Target, a putative nickel-responsive regulator from the TACK group: MPGVIRFGVSLPSDVAREFDEVISKVGYKNRSKAILDAVKSFLADLKWTMGGSERVVGSLSFLYDHGVKGLEDYLTDIEHGFRSIITAVLHIHVTDRICHKIIAVEGPAEEIKKLALKIASKKGVEQLKVNVATI

Starting nanobody, numbered sequentially along its chain: QVQLQESGGGLVQPGGSLRLSCAASGRVDRIDDMSWFRQAPGKEREFVATAGINPDYKFYADSVQGRFTVSRDNAKNTVYLQMNSLKPEDTAVYYCAIVSTRGGYVKVKYWGQGTQVTVSS

Co-folded model of the target and the binder:
Amino acid sequence: MPGVIRFGVSLPSDVAREFDEVISKVGYKNRSKAILDAVKSFLADLKWTMGGSERVVGSLSFLYDHGVKGLEDYLTDIEHGFRSIITAVLHIHVTDRICHKIIAVEGPAEEIKKLALKIASKKGVEQLKVNVATI
Amino acid sequence: QVQLQESGGGLVQPGGSLRLSCAASGRVDRIDDMSWFRQAPGKEREFVATAGINPDYKFYADSVQGRFTVSRDNAKNTVYLQMNSLKPEDTAVYYCAIVSTRGGYVKVKYWGQGTQVTVSS
Repeated sequence: MPGVIRFGVSLPSDVAREFDEVISKVGYKNRSKAILDAVKSFLADLKWTMGGSERVVGSLSFLYDHGVKGLEDYLTDIEHGFRSIITAVLHIHVTDRICHKIIAVEGPAEEIKKLALKIASKKGVEQLKVNVATI
Repeated sequence: QVQLQESGGGLVQPGGSLRLSCAASGRVDRIDDMSWFRQAPGKEREFVATAGINPDYKFYADSVQGRFTVSRDNAKNTVYLQMNSLKPEDTAVYYCAIVSTRGGYVKVKYWGQGTQVTVSS
């Protein structure tokens, strides 16, 4: 049945204040719209976290310090081992030491999760972001 | 602040079994994974297994698939690793970890101190 469900929530006052300030700056007209968007984002995170065999398409994006010994070879080996789900790789030099890598993926969500865990656990890798959608 | 304490390591004969435990002290986000990694002498730390809050959500490294079982007691914030059919190449320090995927960022939030597992005759 279409419609709305109403319920109350409590937040620490500092969190609520920051939320109101930020959503006003970005142009939200009211809390309900902003909260709906936040809940949808959270639900997407939960689906990703639960994993499974459903097919997803998307990318892994991360920064790494190419000065860390063995890291580039390790990343190359990981990319080779996951070739069946990797559709493209972008390598971008950000600074003399910091590289940005974007790995395009398509495959079972659990395989993308395994790839992400292997990369995220490696010293010298920062800010690994997984962005996927179900297909 | 979360602290992770592994236990259950030791010396075991090839073909034997061990059960590792890792208890988290403090608040653990329910949606975070509880994971096991290991580091053999002279090698890089590698992924072993992960357990999500959903009992069906478990992943294993290929090298341990079929021999190791991860499980999680959400009420106790404790993850277990049942290791069967142990081989000398399973010798390593085993680390417990809390892994966040919040906002799409994958990050190891906390590492445990590690527990030694040695498989030798």

All structures and binding changes described here are computer predictions, not laboratory measurements.

Say we engineer T50S and Y57D into the binder's CDR2, where Thr50 grazes the target's Leu117, and Tyr57 rests against its Thr49, Met50, Gly51 and Lys113, hydrogen-bonding to the lysine. Gain, loss, or no real change in binding?

No real change is predicted, so the starting design remains the parent sequence. Ser50 still grazes Leu117, while Asp57 touches Met50 and forms a salt bridge with Lys113. The new charge pair may offset the lost ring contacts.

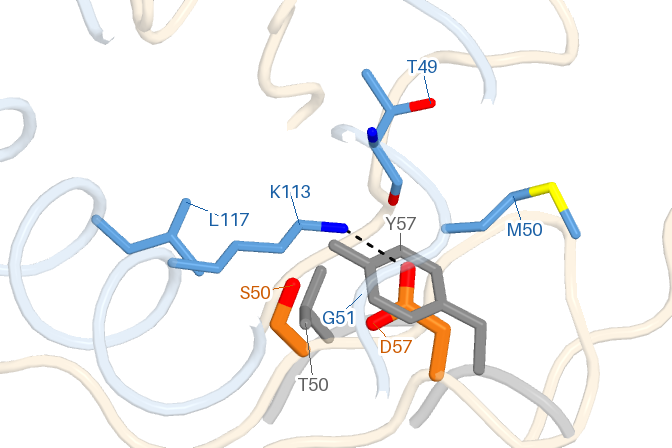
T50S and Y57D beside the target's Thr49, Met50, Lys113 and Leu117, with old side chains gray, new ones orange and target residues blue. In every panel, a dashed line is a polar contact in that particular model; only those that persist from model to model count as bonds in the text.

In CDR3, Gly104 makes a backbone-to-backbone hydrogen bond with the target's Val130. Is the G104L mutant a stronger or weaker binder than the parent sequence?

Much weaker, by prediction, and it is dropped. The mutant cannot be placed reliably on the target. Val130 lies in a strand, and pairing with it probably leaves little room for a side chain.

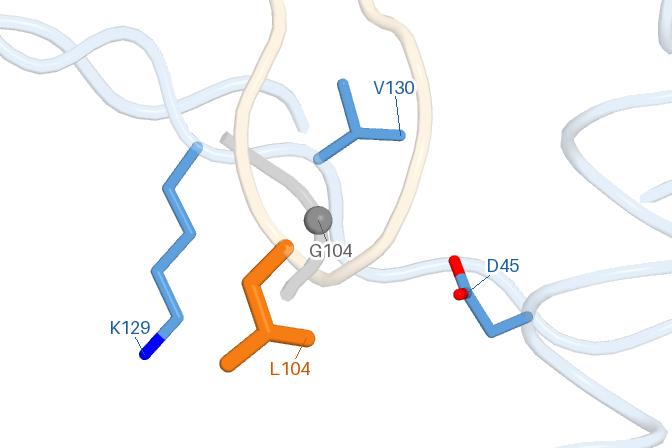
G104L with the target's Asp45, Lys129 and Val130.

The binder's Gly103 hydrogen-bonds through its backbone to the target's Lys129, next to the Gly104 bond with Val130. True or false: compared with the parent sequence, G103D plus G104D changes binding very little.

False; predicted binding deteriorates sharply, and the parent is kept. No dependable binding mode emerges. Two aspartates could crowd the loop or repel the target's nearby Asp45, but their effects cannot be separated.

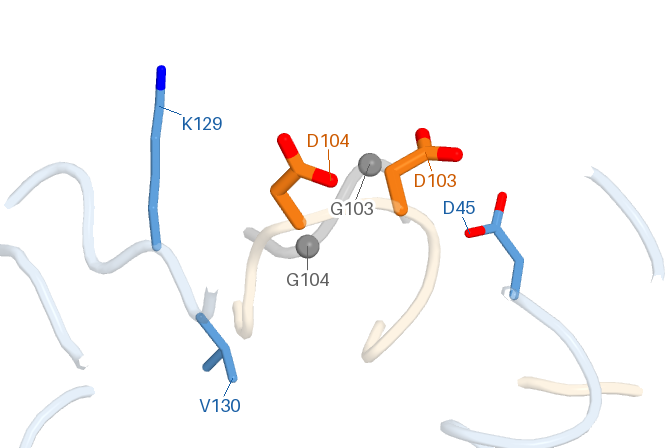
G103D and G104D with the target's Asp45, Lys129 and Val130.

What's the likely effect of G103I, which replaces only the glycine bonded to the target's Lys129?

Likely a large loss in computed binding, so Gly103 stays. The placement of the nanobody becomes uncertain. Isoleucine branches right next to the backbone and may prevent a loop shape that glycine adopts easily.

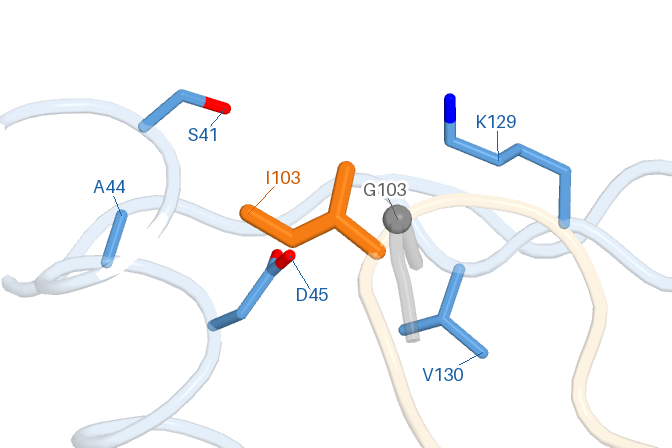
G103I overlaid on the parent's pose, near the target's Ser41, Ala44, Asp45 and Lys129.

Asp33 in CDR1 forms a salt bridge with the target's Lys113, and Val108 in CDR3 sits against its Ser121. Is binding diminished in the mutant carrying D33L and V108H?

Yes, greatly diminished in the prediction, and the pair is discarded. No convincing complex forms. Removing the charge pair, putting a larger, polar histidine beside Ser121, or both could be responsible.

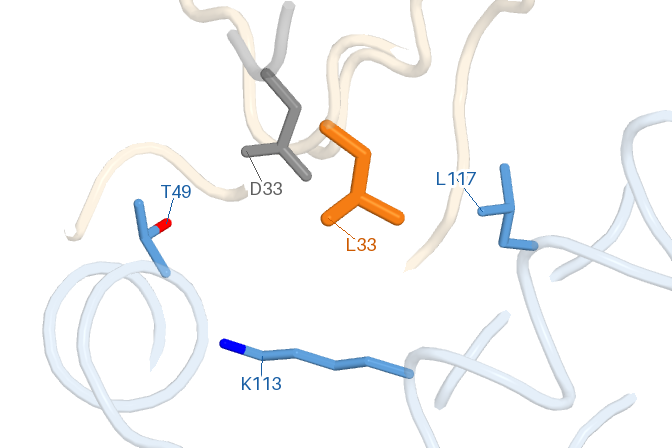
D33L with the target's Thr49, Lys113 and Leu117.

In CDR1, Arg30 has no consistent contact with the target, while Ile31 touches the target's Leu46. Which verdict describes the binding consequence of R30I with I31R?

Improvement, as modelled, and this mutant becomes the parent sequence. Ile30 settles against the target's Phe42 and Leu46, while Arg31 lies along Phe42, Asp45 and Leu46 and forms a salt bridge with Asp45. The binder's Thr50 also closes on Leu117, and its Arg102 on Asp45. Fuller coverage of this partly hydrophobic helix face plausibly helps, though neither substitution can be credited alone.

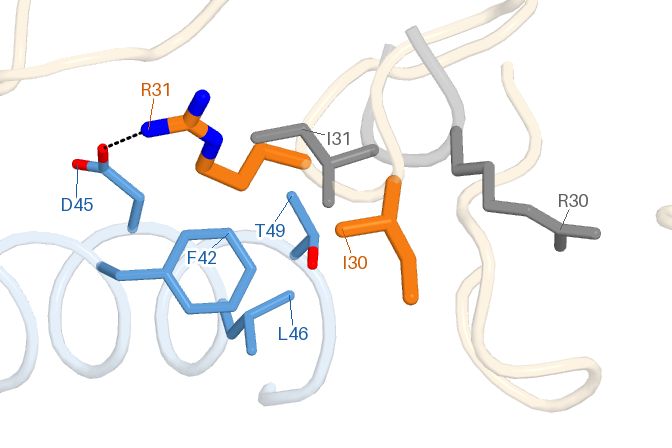
R30I and I31R with the target's Phe42, Asp45, Leu46 and Thr49.

Say we engineer Y105F into CDR3, where Tyr105 lies against the target's Gln127 and Lys129. Gain, loss, or no real change?

No real change in predicted binding, and Tyr105 is retained. Phenylalanine touches the same two residues, which suggests that the ring does the work and the hydroxyl adds little.

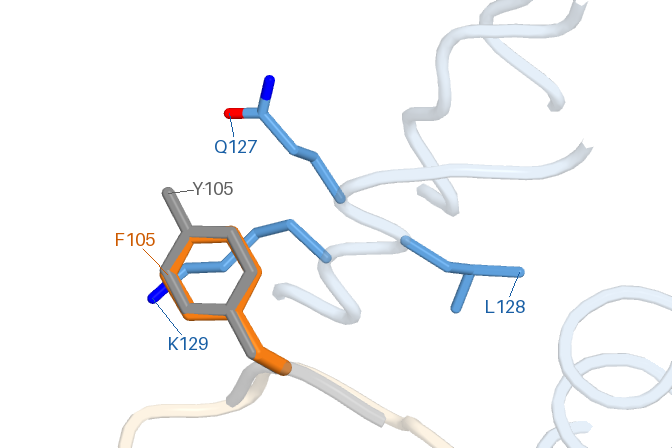
Y105F with the target's Gln127, Leu128 and Lys129.

The backbone of the binder's Gly103 now hydrogen-bonds to both Asp45 and Lys129 of the target. Is the G103F mutant a stronger or weaker binder than the parent sequence?

Weaker, the prediction says, so the parent stands. Phe103 keeps both bonds, and the binder's Tyr57 gains contact with the target's Gly51, so the contacts do not explain the loss. The loop may accommodate the ring at the cost of some strain.

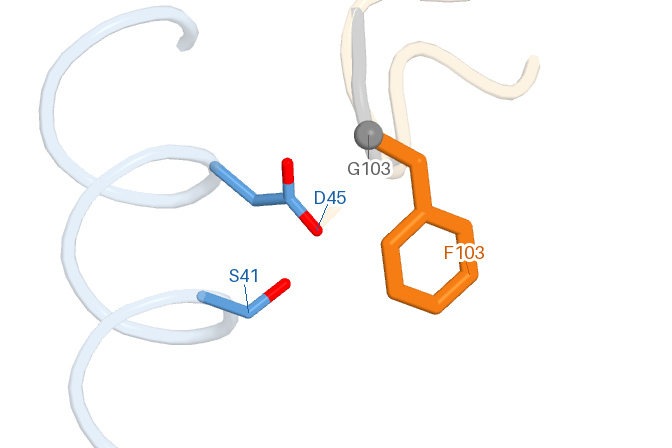
G103F with the target's Ser41 and Asp45.

True or false: compared with the parent sequence, G104D alone, at the glycine paired with the target's Val130, changes binding very little.

False; computed binding deteriorates severely, and Gly104 stays. The complex is no longer well defined. Since hydrophobic leucine and charged aspartate fare alike here, the problem is probably having a side chain at all.

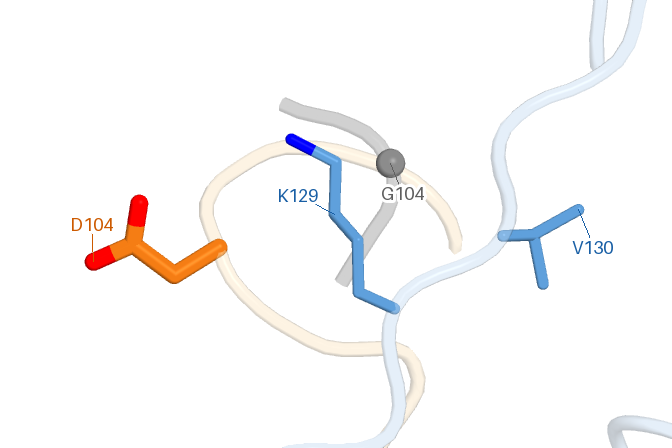
G104D overlaid on the parent's pose, beside the target's Lys129 and Val130.

The binder's Arg31 touches the target's Phe42 and Leu46 and pairs with its Asp45, while Tyr105 covers its Gln127 and Lys129. What's the likely effect of R31L together with Y105G?

Likely a steep loss in modelled binding, and neither substitution is kept. The mutant finds no reliable position on the target. It gives up a charge in one loop and a ring in another, so the cause is unresolved.

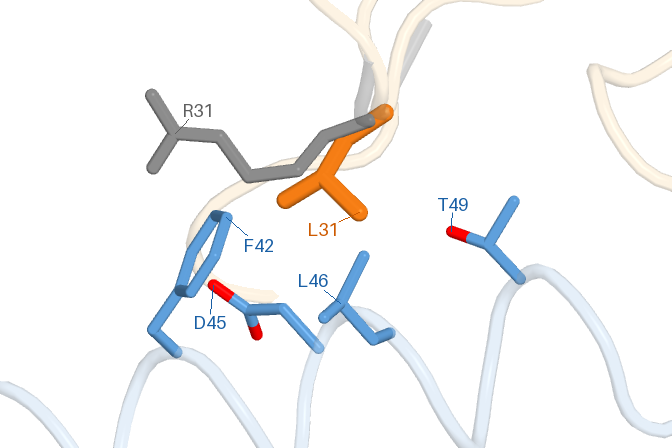
R31L with the target's Phe42, Asp45, Leu46 and Thr49.

Is binding diminished in the mutant with G104T and Y105V, which alter the binder's backbone partner for the target's Val130 and the ring resting on its Gln127 and Lys129?

Yes, it is predicted to be heavily diminished, leaving the parent unchanged. No trustworthy arrangement appears. Given the other mutants at 104, losing that glycine might be enough, although valine's smaller surface could add to the cost.

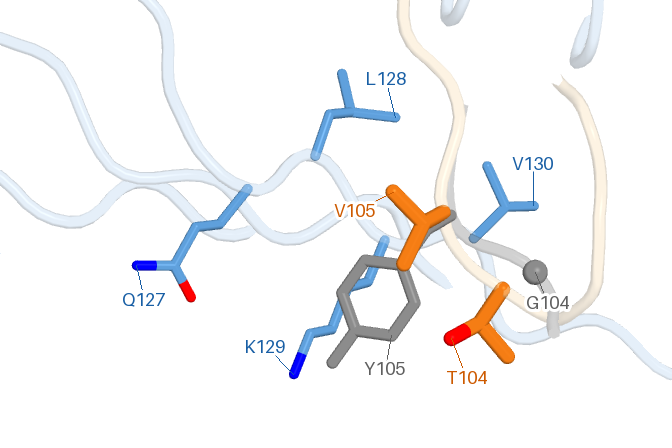
G104T and Y105V with the target's Gln127, Leu128, Lys129 and Val130.

In the current parent sequence, the binder's Asp33 only brushes the target's Thr49 and no longer pairs with Lys113. What, is the binding consequence of D33L alone?

Improvement, by prediction, and Leu33 is carried forward. It nestles against the target's Thr49 and Leu117, and the binder's Val106 gains contact with the target's Trp48. Leucine probably suits these nonpolar surfaces better than an unpaired charge does. The earlier loss with D33L may therefore reflect V108H, or the salt bridge that Asp33 still made in that parent.

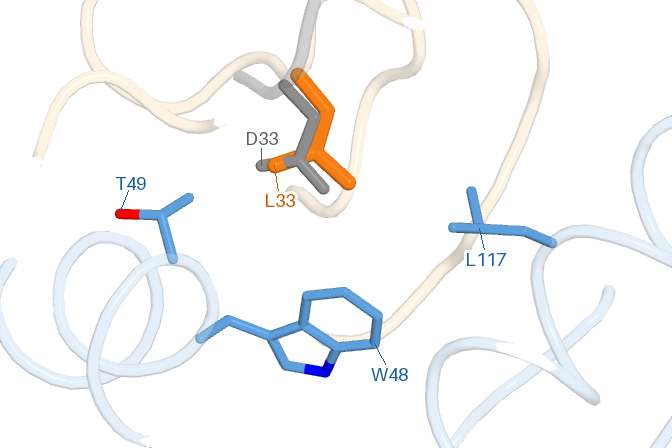
D33L with the target's Trp48, Thr49 and Leu117.

Say we engineer G103V into the binder, at the glycine whose backbone bonds to the target's Asp45 and Lys129. Gain, loss, or no real change?

A large predicted loss, so the glycine stays. The binding mode becomes uncertain. Valine, like isoleucine, branches at its first side-chain carbon, which may be why both cost more than phenylalanine, whose bulk begins farther out.

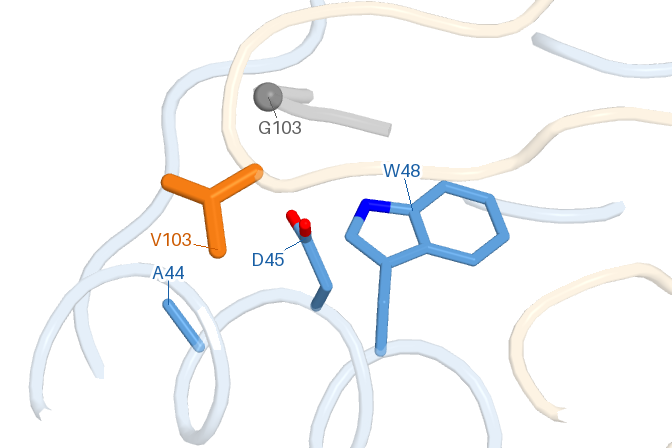
G103V overlaid on the parent's pose, near the target's Ala44, Asp45 and Trp48.

The binder's Ile30 contacts the target's Phe42 and Leu46, and its Tyr57 contacts Thr49, Met50 and Lys113. Is the mutant with I30P and Y57S a stronger or weaker binder than the parent sequence?

Neither; it is computed to be about on par, and the parent is kept. Pro30 only skims Phe42 and Leu46, while Ser57 hydrogen-bonds to the backbone of Thr49. That bond may make up for reduced packing, or neither large side chain may be essential.

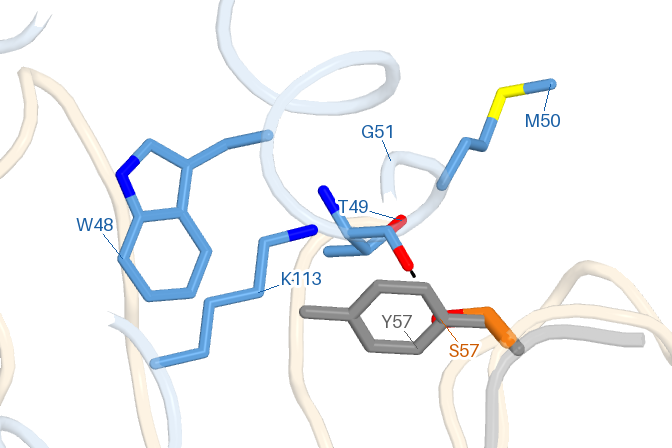
Y57S with the target's Trp48, Thr49, Met50 and Lys113.

Phe59 in CDR2 lies against the target's Glu110, Lys113 and Lys114. True or false: compared with the parent sequence, F59L changes binding very little.

False; predicted binding improves, and this mutant becomes the parent sequence. Leu59 touches the same three residues, and the binder's Leu33 loses contact with the target's Leu117, so the contacts do not account for the gain. A smaller side chain may simply fit better among the hydrocarbon stems of these charged residues.

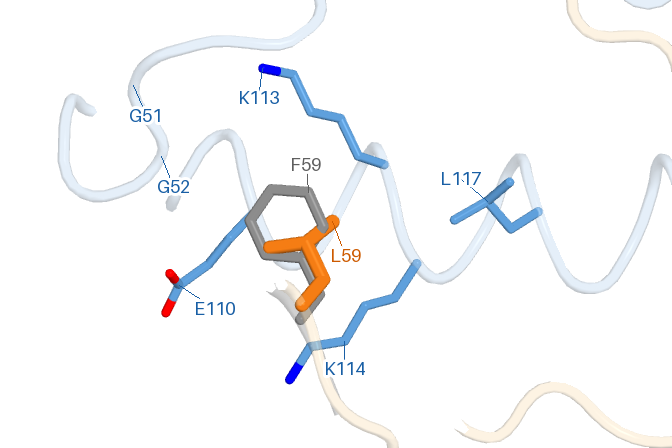
F59L with the target's Glu110, Lys113, Lys114 and Leu117.

What's the likely effect of R31I, which replaces the binder arginine that touches the target's Phe42, Asp45 and Leu46 and forms a salt bridge with Asp45?

Likely no real change in modelled binding, and Arg31 remains. Ile31 touches all three residues without the salt bridge, while the binder's Ile30 slips off Phe42. Covering this patch seems to matter more than pairing with its charge.

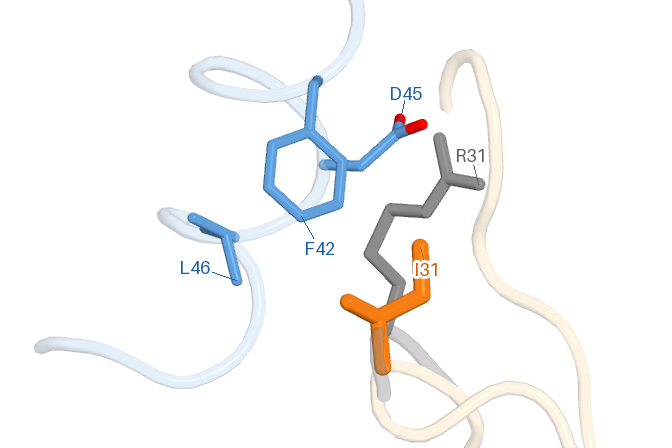
R31I with the target's Phe42, Asp45 and Leu46.

Is binding diminished in the Y105Q mutant, which replaces the binder's ring lying on the target's Gln127 and Lys129?

Yes, diminished in the prediction, so tyrosine stays. Gln105 makes only glancing contact with the target's Leu128 and Lys129. A flexible polar chain apparently cannot stand in for a broad, flat ring.

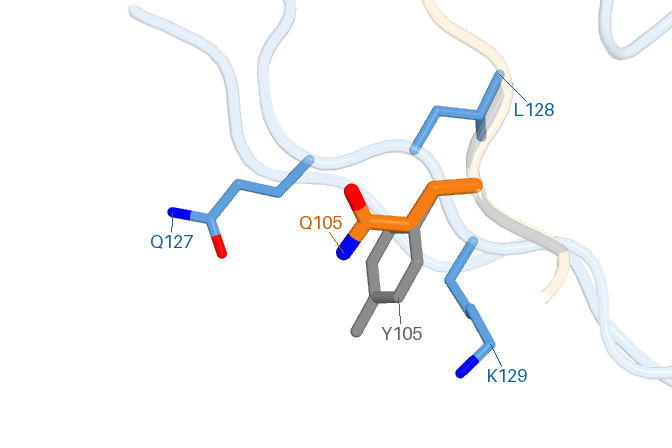
Y105Q with the target's Gln127, Leu128 and Lys129.

Which verdict describes the binding consequence of Y105N, at the same tyrosine against the target's Gln127 and Lys129?

Decline, as computed, and the parent is retained. Asn105 hardly reaches the target's Leu128 and Lys129, and the binder's Val106 loses contact with the target's Ala116. With phenylalanine tolerated and both amides costly, ring packing is the likely need here.

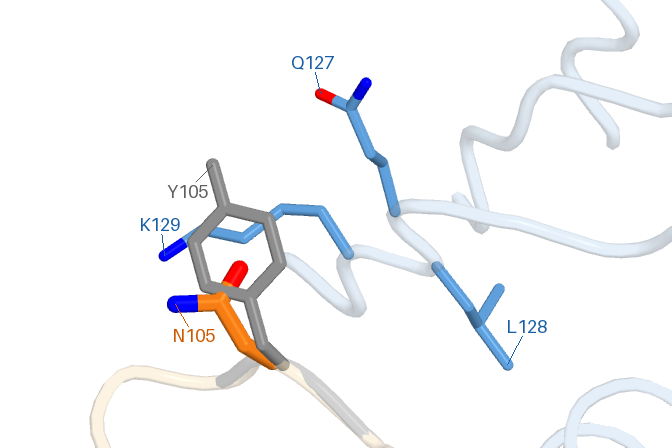
Y105N with the target's Gln127, Leu128 and Lys129.

The best design overall carries R30I, I31R, D33L and F59L. It is predicted to bind far better than the starting nanobody, with moderate confidence in the modelled interface.

Final sequence: QVQLQESGGGLVQPGGSLRLSCAASGRVDIRDLMSWFRQAPGKEREFVATAGINPDYKLYADSVQGRFTVSRDNAKNTVYLQMNSLKPEDTAVYYCAIVSTRGGYVKVKYWGQGTQVTVSS

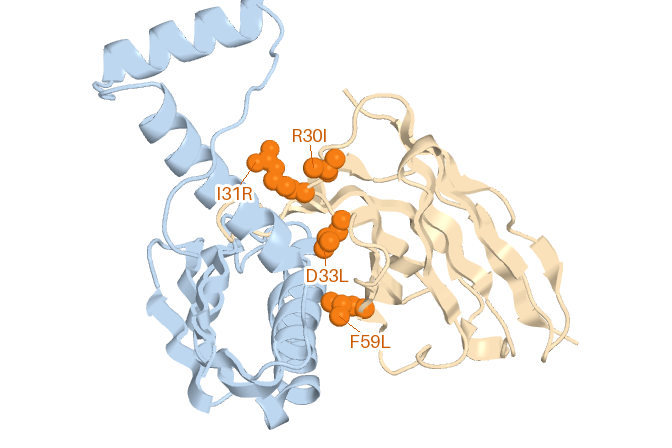
The final complex, with the target pale blue, the binder pale orange and side chains that differ from the start as orange spheres.

So what does this target want from a binder? The predictions favor a CDR3 that pairs its backbone with the target's Leu128 to Val130, using glycines at 103 and 104, an aromatic ring at 105, and Val106, which also touches the target's Ala116 and Ala120.

Along the target's helices, they favor mostly nonpolar coverage: isoleucine at binder position 30 and arginine or isoleucine at 31 for the Phe42 and Leu46 patch, leucine at 33 beside Thr49, and leucine over phenylalanine at 59 against Glu110, Lys113 and Lys114. Position 57 appears permissive, and so may 30, although these were varied only in pairs. The binder's Phe47, Thr50 and Val99 cover the target's Leu117, and untested framework salt bridges join its Glu44 and Asp62 to the target's Lys122 and Lys114, respectively.

The predictions argue against small polar replacements for the ring at 105, and most strongly against side chains at 103 or 104, especially isoleucine or valine at 103.